The target was a lipase, or possibly one domain of it: MTAFLLIWSPKKWPWPELPDVARRVATGIAVADVWGCGFARGILPGDRVFLHRVAMEPKGIFGSGYVTRAPYEVPDPATKRGYRLCIDFVYDWLVDAHQQVVIPRDSLRAHPFSVQTWDAQSSGTVIKPIAEGALEKRWAELTGKRKPPALGAPAGPVRSSKGSAHAAAAEARAPSAKTPAGKRPPER

The starting minibinder was: MSPADEKATRREYQFALNDGREFFAKNRKNKDRRARAARGLRFLITKARGEVKKELEKLLKEVEQ

Predicted structure:
């Protein structure tokens, strides 16, 4: 499974819409977003992403999703190359990281998480396979979500499981999604 | 969930469906890229309803062939 790290620094981008986006994700509907991915051109549709809050407490991993659009160029005259790379993705889990995270940064200091650089300078870092495997397991434990089927396996019976009761830990509501955070990737 | 939220959600699925079709058309012969895309489609299918869900399921079947 290929997974990439998306970085959010509240010092660079305050993201006031996050509570509303998290509420919409908690209702179980599809909520899309856009993120800068640095120089990473190897991200593909279906790849896993994890969102990591840095710089300000609470620090840690607070969201996850799946890529829906491979990297595309967005004009950005402020950069040396004149553009930045972005991806589109859909959330499967998101908490209001102004209040809490799912996996605290400090818990990522232990093996096997310690093999991964979590405080990357930009988004788009590949999560090393051993850390990614442990991350998915810990994520499933904390969110109540089952790990997706192995690649190439038919999905049939997997969809017969789970009501939405497990999402209750993230609090379900019918929020409105809003544009600015979802349409403006963090600047690099 | 309000009617406006339902309409917005259907638009998000339709965008993801269109993006998925375009990616598959460009990568029909690449087994690794198809396998990765299939994982994302399986996720989207768990959230989708109605006709969009049927279209996503049809695309997944084509991708997995």
């Amino acid at each position: 499974m290929t997974a990439f790290l998306l970085i959010w620094s509240p010092k660079k981008w305050p993201w006031p819409e996050l509570p509303d986006v998290a509420r919409r994700v908690a209702t179980g509907i599809a909520v899309a977003d856009v993120w800068g991915c640095g120089f990473a051109r190897g991200i593909l549709p279906g790849d896993r992403v994890f969102l990591h809050r840095v710089a300000m407490e609470p620090k840690g991993i607070f969201g996850s999703g799946y890529v829906t659009r491979a990297p595309y160029e967005v004009p950005d005259p402020a950069t040396k190359r004149g553009y930045r790379l972005c991806i589109d993705f859909v959330y499967d889990w998101l908490v209001d990281a102004h209040q809490q995270v799912v996996i605290p940064r400090d818990s990522l200091r232990a093996h096997p998480f310690s093999v991964q650089t979590w405080d990357a300078q930009s988004s788009g870092t590949v999560i090393k396979p051993i850390a990614e495997g442990a991350l998915e397991k810990r994520w499933a434990e904390l969110t109540g979500k089952r790990k997706p089927p192995a690649l190439g396996a038919p999905a049939g019976p997997v969809r017969s499981s789970k009501g939405s009761a497990h999402a209750a830990a993230a609090e379900a509501r019918a929020p409105s999604a809003k544009t600015p955070a979802g349409k403006r990737p963090p600047e690099r | 969930m309000s009617p406006a939220d339902e309409k917005a959600t259907r638009r998000e699925y339709q965008f993801a469906l269109n993006d998925g079709r375009e990616f598959f058309a460009k990568n029909r012969k690449n087994k690794d890229r198809r396998a990765r895309a299939a994982r994302g489609l399986r996720f989207l299918i768990t959230k989708a309803r109605g006709e969009v869900k049927k279209e996503l399921e049809k695309l997944l079947k084509e991708v997995e062939q």

All structures and effects on binding here were computed, judged from a model of the interface rather than measured.

The first round put E12Y, R42M and K53A into the binder, and the predicted outcome was a large loss of affinity. Binder Glu12, on helix 1, had rested against target Ala32, while Arg42 on helix 2 and Lys53 on helix 3 had no consistent partner. The variant could not be placed reliably on the target, so the contacts did not identify a culprit. The starting design remained the baseline.

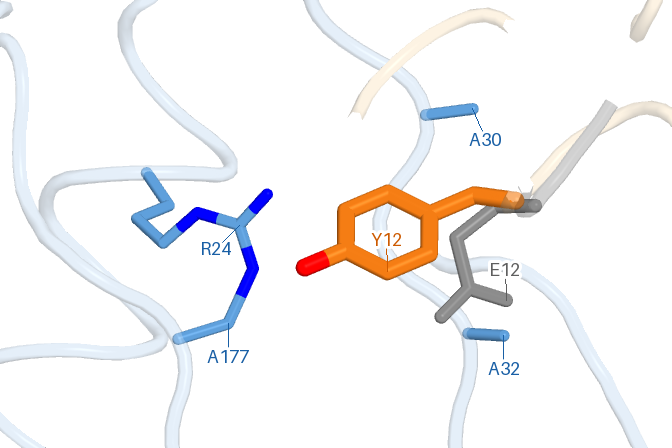
E12Y overlaid on the earlier pose near target Arg24, Ala30 and Ala32, with the old side chain gray, the new one orange and target residues blue. Each close-up shows one of several predicted models, with close polar atoms joined by dashes; some don't hold up in repeat predictions, and the text doesn't count them.

R39K and F43Y, both on helix 2, were flagged with a steep drop in computed affinity. Binder Arg39 had formed a salt bridge with target Asp47, hydrogen-bonded to the Gly46 backbone and leaned on target Met1. Binder Phe43 had covered target Tyr66, Val90, Tyr91 and Asp92. Lysine lacks arginine's branched hydrogen-bonding group, and tyrosine adds a hydroxyl that needs a partner. Either could have mattered, but no dependable pose emerged, and both were dropped.

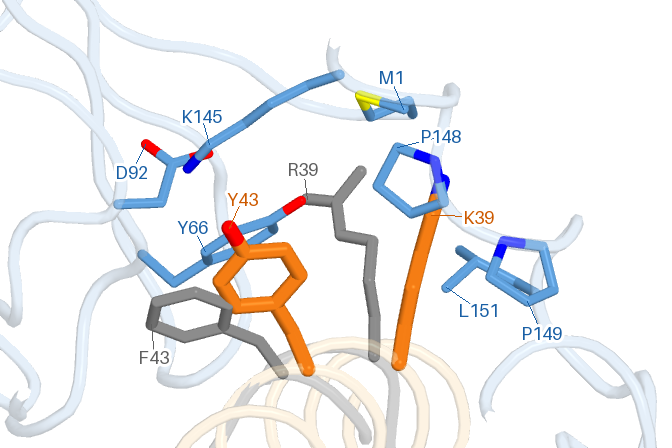
F43Y and R39K overlaid on the earlier pose, with target Met1, Tyr66, Asp92 and Pro148.

With F15K in helix 1, the binder was predicted to hold the target more tightly. Phe15 had made no lasting contact, whereas the lysine, in a shifted pose, formed a salt bridge with target Asp88. It also lay near the positive target Arg69, but the attraction apparently outweighed that repulsion. F15K entered the baseline.

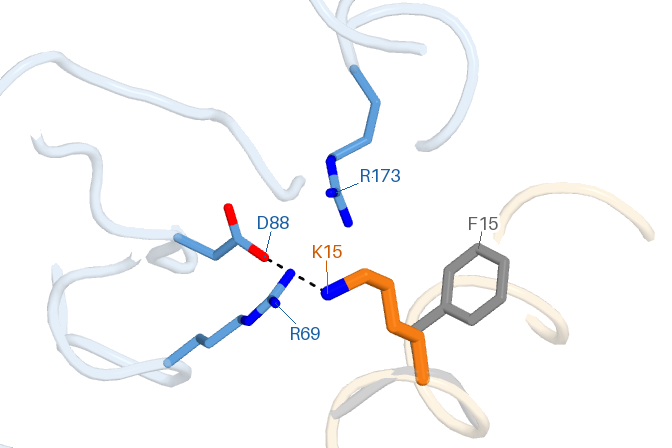
F15K with target Arg69 and Asp88, the old binder overlaid on the new pose.

The pair D19E and F43I fell far short of that baseline in modelled binding. Binder Asp19, on helix 1, had sat against target Arg69 and close to the negative Asp88, and glutamate kept that charge on a longer arm. Isoleucine replaced the broad ring of binder Phe43 with a branched side chain, plausibly a poorer cover for target Tyr66 and Val90. Without a reliable pose the effects could not be separated, and neither mutation was kept.

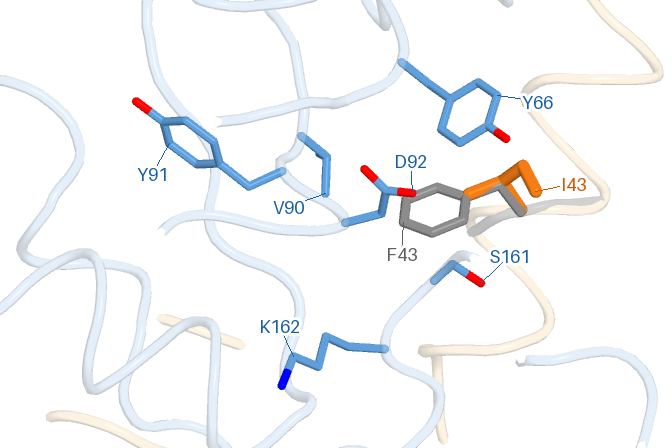
F43I overlaid on the earlier pose, with target Tyr66, Val90, Tyr91 and Asp92.

Adding A37L alone, on helix 2, was expected to make binding weaker. Binder Ala37 had shared a backbone hydrogen bond with target Pro45, while leucine only grazed Pro45 and Gly46. The binder shifted, and its Lys15 no longer lay near target Arg69. The lost hydrogen bond may have been the cost in this setting, and the baseline stood.

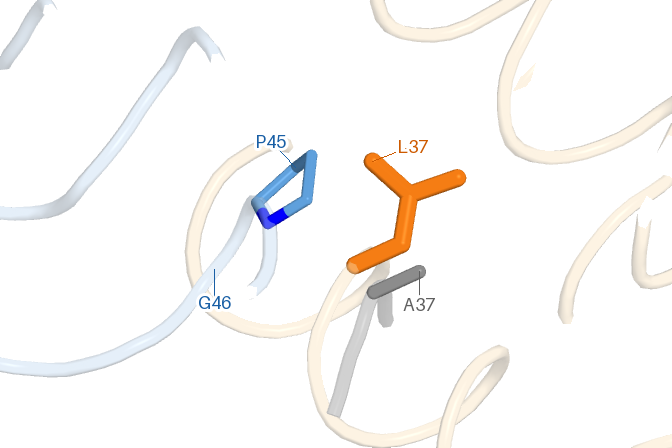
A37L beside target Pro45 and Gly46.

The next round combined A37L with K47L and K58E, and improved the predicted affinity. The pose shifted, and this time binder Leu37 retained the backbone bond to target Pro45. On helix 2, Leu47 gave up the lysine's hydrogen bond to the target Gly28 backbone but stayed against Ala30, a natural partner for a nonpolar side chain. Position 58, on helix 3, had no stable contact before or after. Since A37L alone had hurt, the gain presumably depended on one or both companions. All three were carried forward.

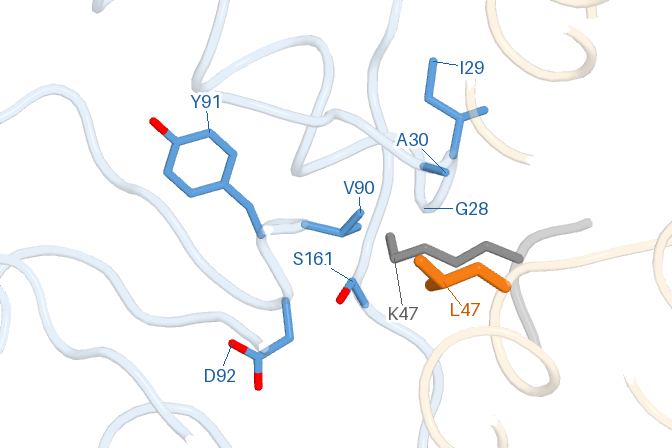
K47L with target Gly28, Ile29, Ala30 and Val90.

For F23V, on helix 1, the prediction was a large loss of affinity. Binder Phe23 had spanned target Leu44 and Pro45, and valine reached only Leu44. As the pose moved, binder Tyr13 traded target Ala30 for Val90, and binder Arg33 came off Leu44. A new backbone bond from binder Ala16 to target Thr68 did not compensate. The patch seemed to need a larger hydrophobic face, and Phe23 stayed.

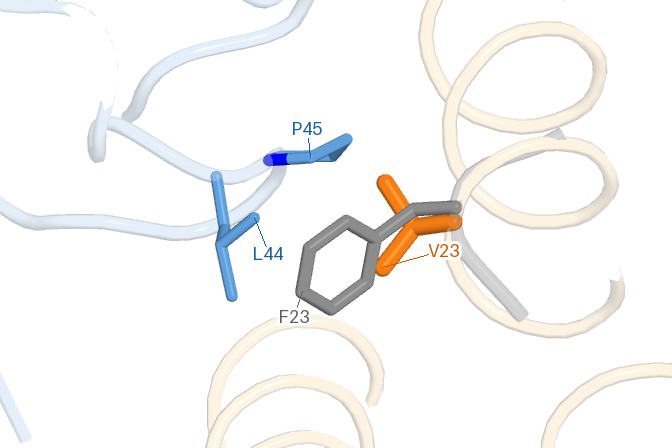
F23V with target Leu44 and Pro45, the old binder overlaid on the new pose.

F23I with R36K sent computed affinity sharply down. Isoleucine still touched target Leu44 and Pro45. On helix 2, however, binder Arg36 had hydrogen-bonded to target Thr2, lain along Leu44 and paired with Asp47, whereas lysine merely brushed Thr2 and Leu44. Binder Phe43 also slipped off target Val90 and Asp92. The missing arginine network was a likely cause, though the missing ring may have contributed. Both mutations were discarded.

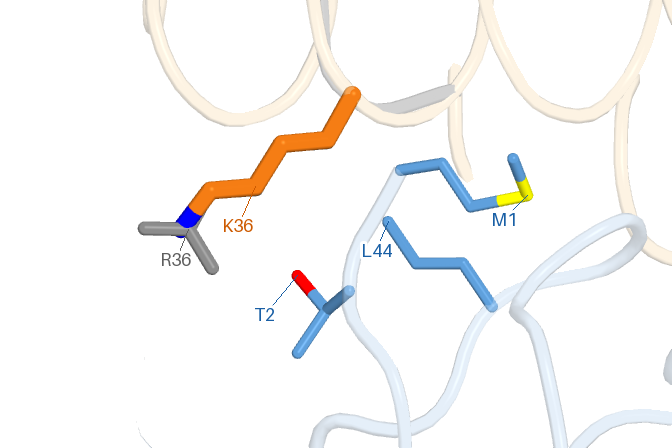
R36K with target Met1, Thr2 and Leu44, the old binder overlaid on the new pose.

Once K15D and F23D were introduced, the binder was modelled as binding far more loosely. Its Asp15 lay against target Arg69, but faced Asp88 with a like charge where there had been a salt bridge. Binder Asp23 lost target Pro45 and set a carboxylate against the greasy Leu44. Both looked unfavorable, the binder took a different pose, and the baseline was retained.

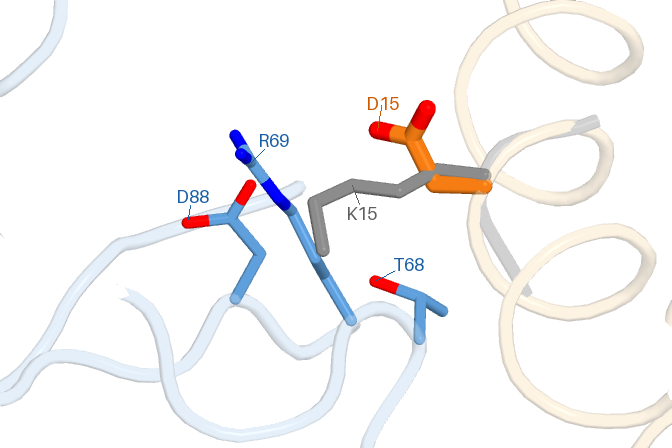
K15D with target Thr68, Arg69 and Asp88, the old binder overlaid on the new pose.

E12V and Q14K, both on helix 1, outperformed the baseline in predicted binding. Binder Glu12 had touched only target Ala32, while valine, with a shift in pose, met both Ala30 and Ala32. Position 14 had no regular partner in either form. A compact nonpolar side chain against two methyl groups was the likelier explanation, although it was not tested alone. Both mutations joined the baseline.

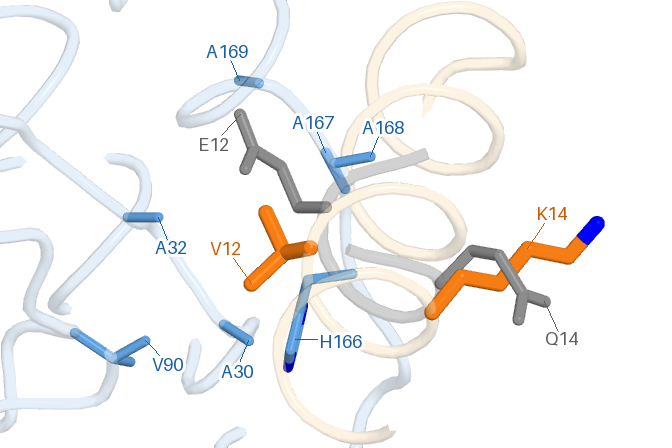
E12V and Q14K, with target Ala30, Ala32 and Val90.

Adding K15R and F23W was expected to make little difference to binding. Binder Trp23 held target Leu44 and Pro45 and extended to Ala70. Meanwhile, binder Arg15 contacted neither target Asp88 nor Arg69, and binder Arg36 lost its hydrogen bond to target Thr2. The extra aromatic surface may have offset the lost polar bonds. Neither mutation was taken up.

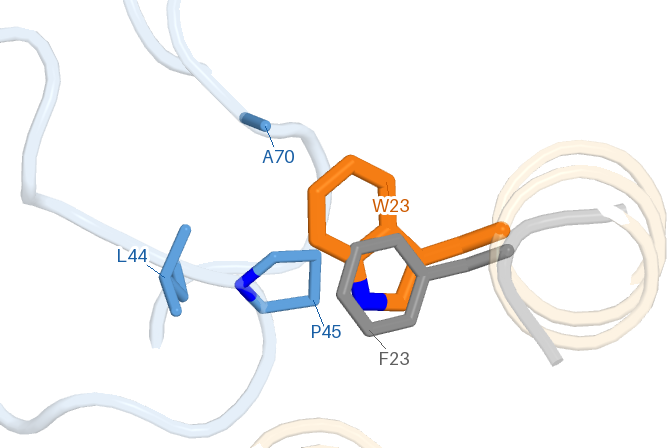
F23W with target Leu44, Pro45 and Ala70.

V12F together with F43S greatly weakened the predicted affinity. Binder Phe12 kept target Ala30 and Ala32 and added Val90, but binder Ser43 retained only Tyr66, letting go of Val90, Tyr91 and Asp92. The shift also brought binder Arg39 near the like-charged target Arg48. Serine was probably too small and polar to stand in for the ring, and the pair was rejected.

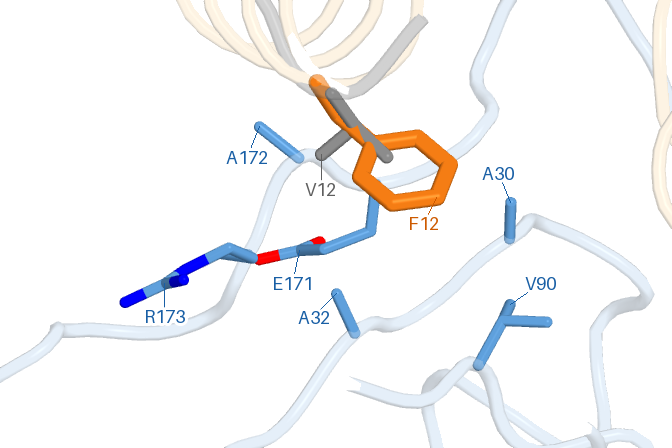
V12F with target Ala30, Ala32 and Val90, the old binder overlaid on the new pose.

For R10P, Y13L and L37F, the predicted outcome was essentially unchanged affinity. On helix 1, position 10 stayed out of contact, and Leu13 met target Ala30 as tyrosine had. Binder Leu37 by then only skimmed target Pro45, whereas Phe37 settled against it and restored the backbone bond. Binder Thr9 and Ala16 gained contacts with target Ala30 and Thr68, respectively, but binder Arg36 lost target Thr2. That loss, or proline's tendency to disturb helices, may have cancelled the gains. The baseline held.

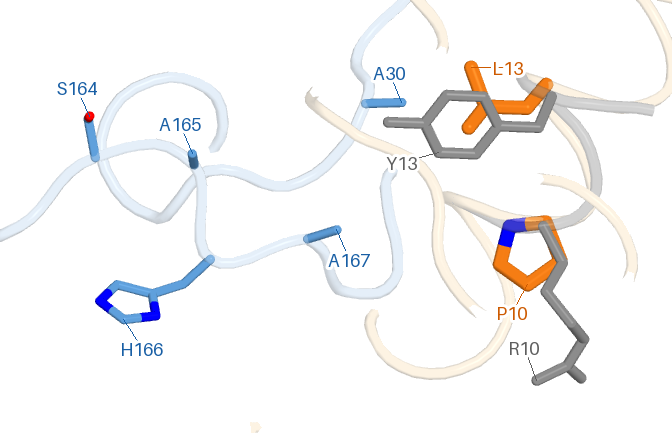
Y13L and R10P, with target Ala30, Ser164 and His166.

With D5E and R49N, computed affinity came out about flat. Binder Asp5, on helix 1, had lightly touched target Arg24 and Ile29, and glutamate made no persistent contact. Neither residue at binder position 49, in a loop, engaged the target. Binder Ala16 picked up target Thr68, but both mutated sites appeared peripheral, and the changes were left out.

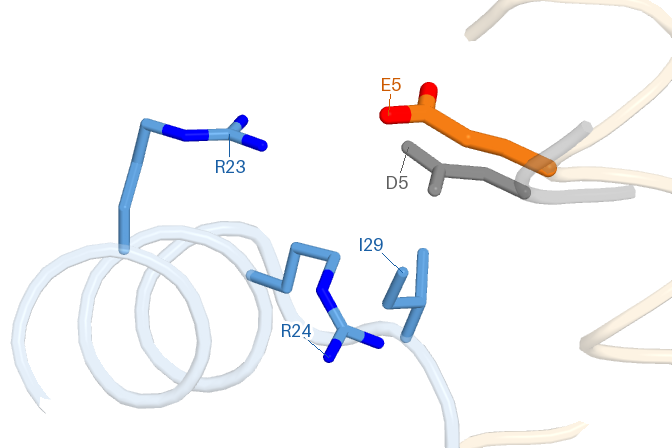
D5E near target Arg23, Arg24 and Ile29.

Carrying A8G, R33Y and L37F, the binder was predicted to bind much as before. Position 8, on helix 1, made no steady contact either way, and Tyr33, on helix 2, lay against target Leu44 as arginine had. Binder Phe37 again gained packing and a backbone bond with target Pro45, while binder Arg36 switched its hydrogen bond from target Thr2 to the Gly42 backbone. These exchanges brought no evident benefit and were not kept.

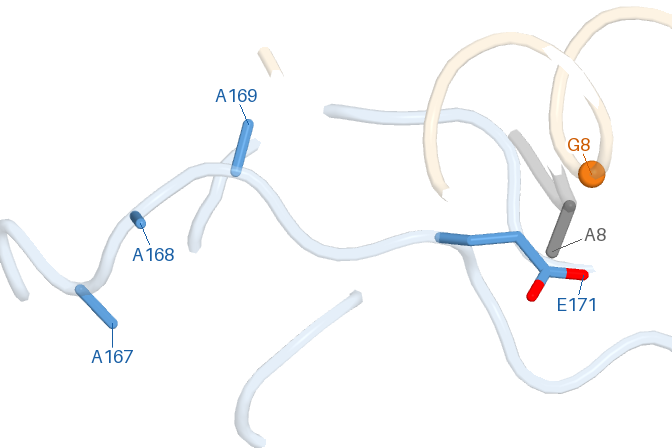
A8G with target Ala167, Ala168, Ala169 and Glu171.

The best design overall carried E12V, Q14K, F15K, A37L, K47L and K58E. Its interface was modelled with confidence, and its predicted binding was far better than that of the start.

Its sequence was: MSPADEKATRRVYKKALNDGREFFAKNRKNKDRRARLARGLRFLITLARGEVKKELEELLKEVEQ

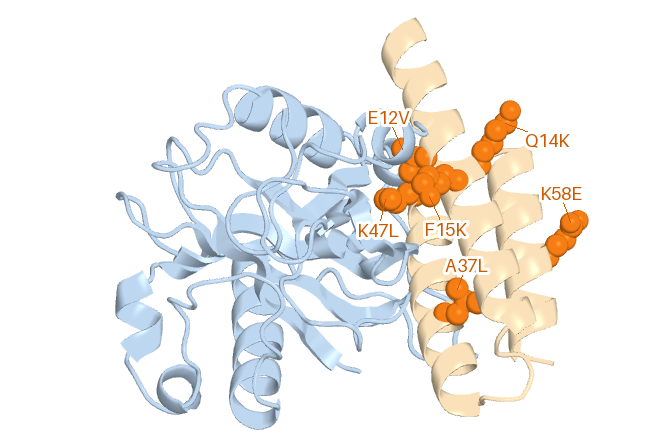
The whole final complex, with the target pale blue, the binder pale orange and side chains that differ from the start as orange spheres.

The predictions favored a binder with two aromatic anchors: Phe43 over target Tyr66, Val90, Tyr91 and Asp92, and Phe23, or possibly tryptophan, over target Leu44 and Pro45. They also favored designs with nonpolar side chains, binder Val12 and Leu47, around target Ala30. The preferred charges were positive ones facing the target's acids, with binder Lys15 at Asp88 and binder Arg36 at Asp47. Binder Arg39, which ended up against target Met1 and Pro148, seemed worth preserving, while positions 5, 8, 10, 13, 33 and 49 tolerated the changes tried and position 37 depended on context. The changes to avoid, though mostly tested in combination, were smaller or acidic residues at 23, tyrosine, isoleucine or serine at 43, an acid at 15, and lysine in place of arginine at 36 or 39.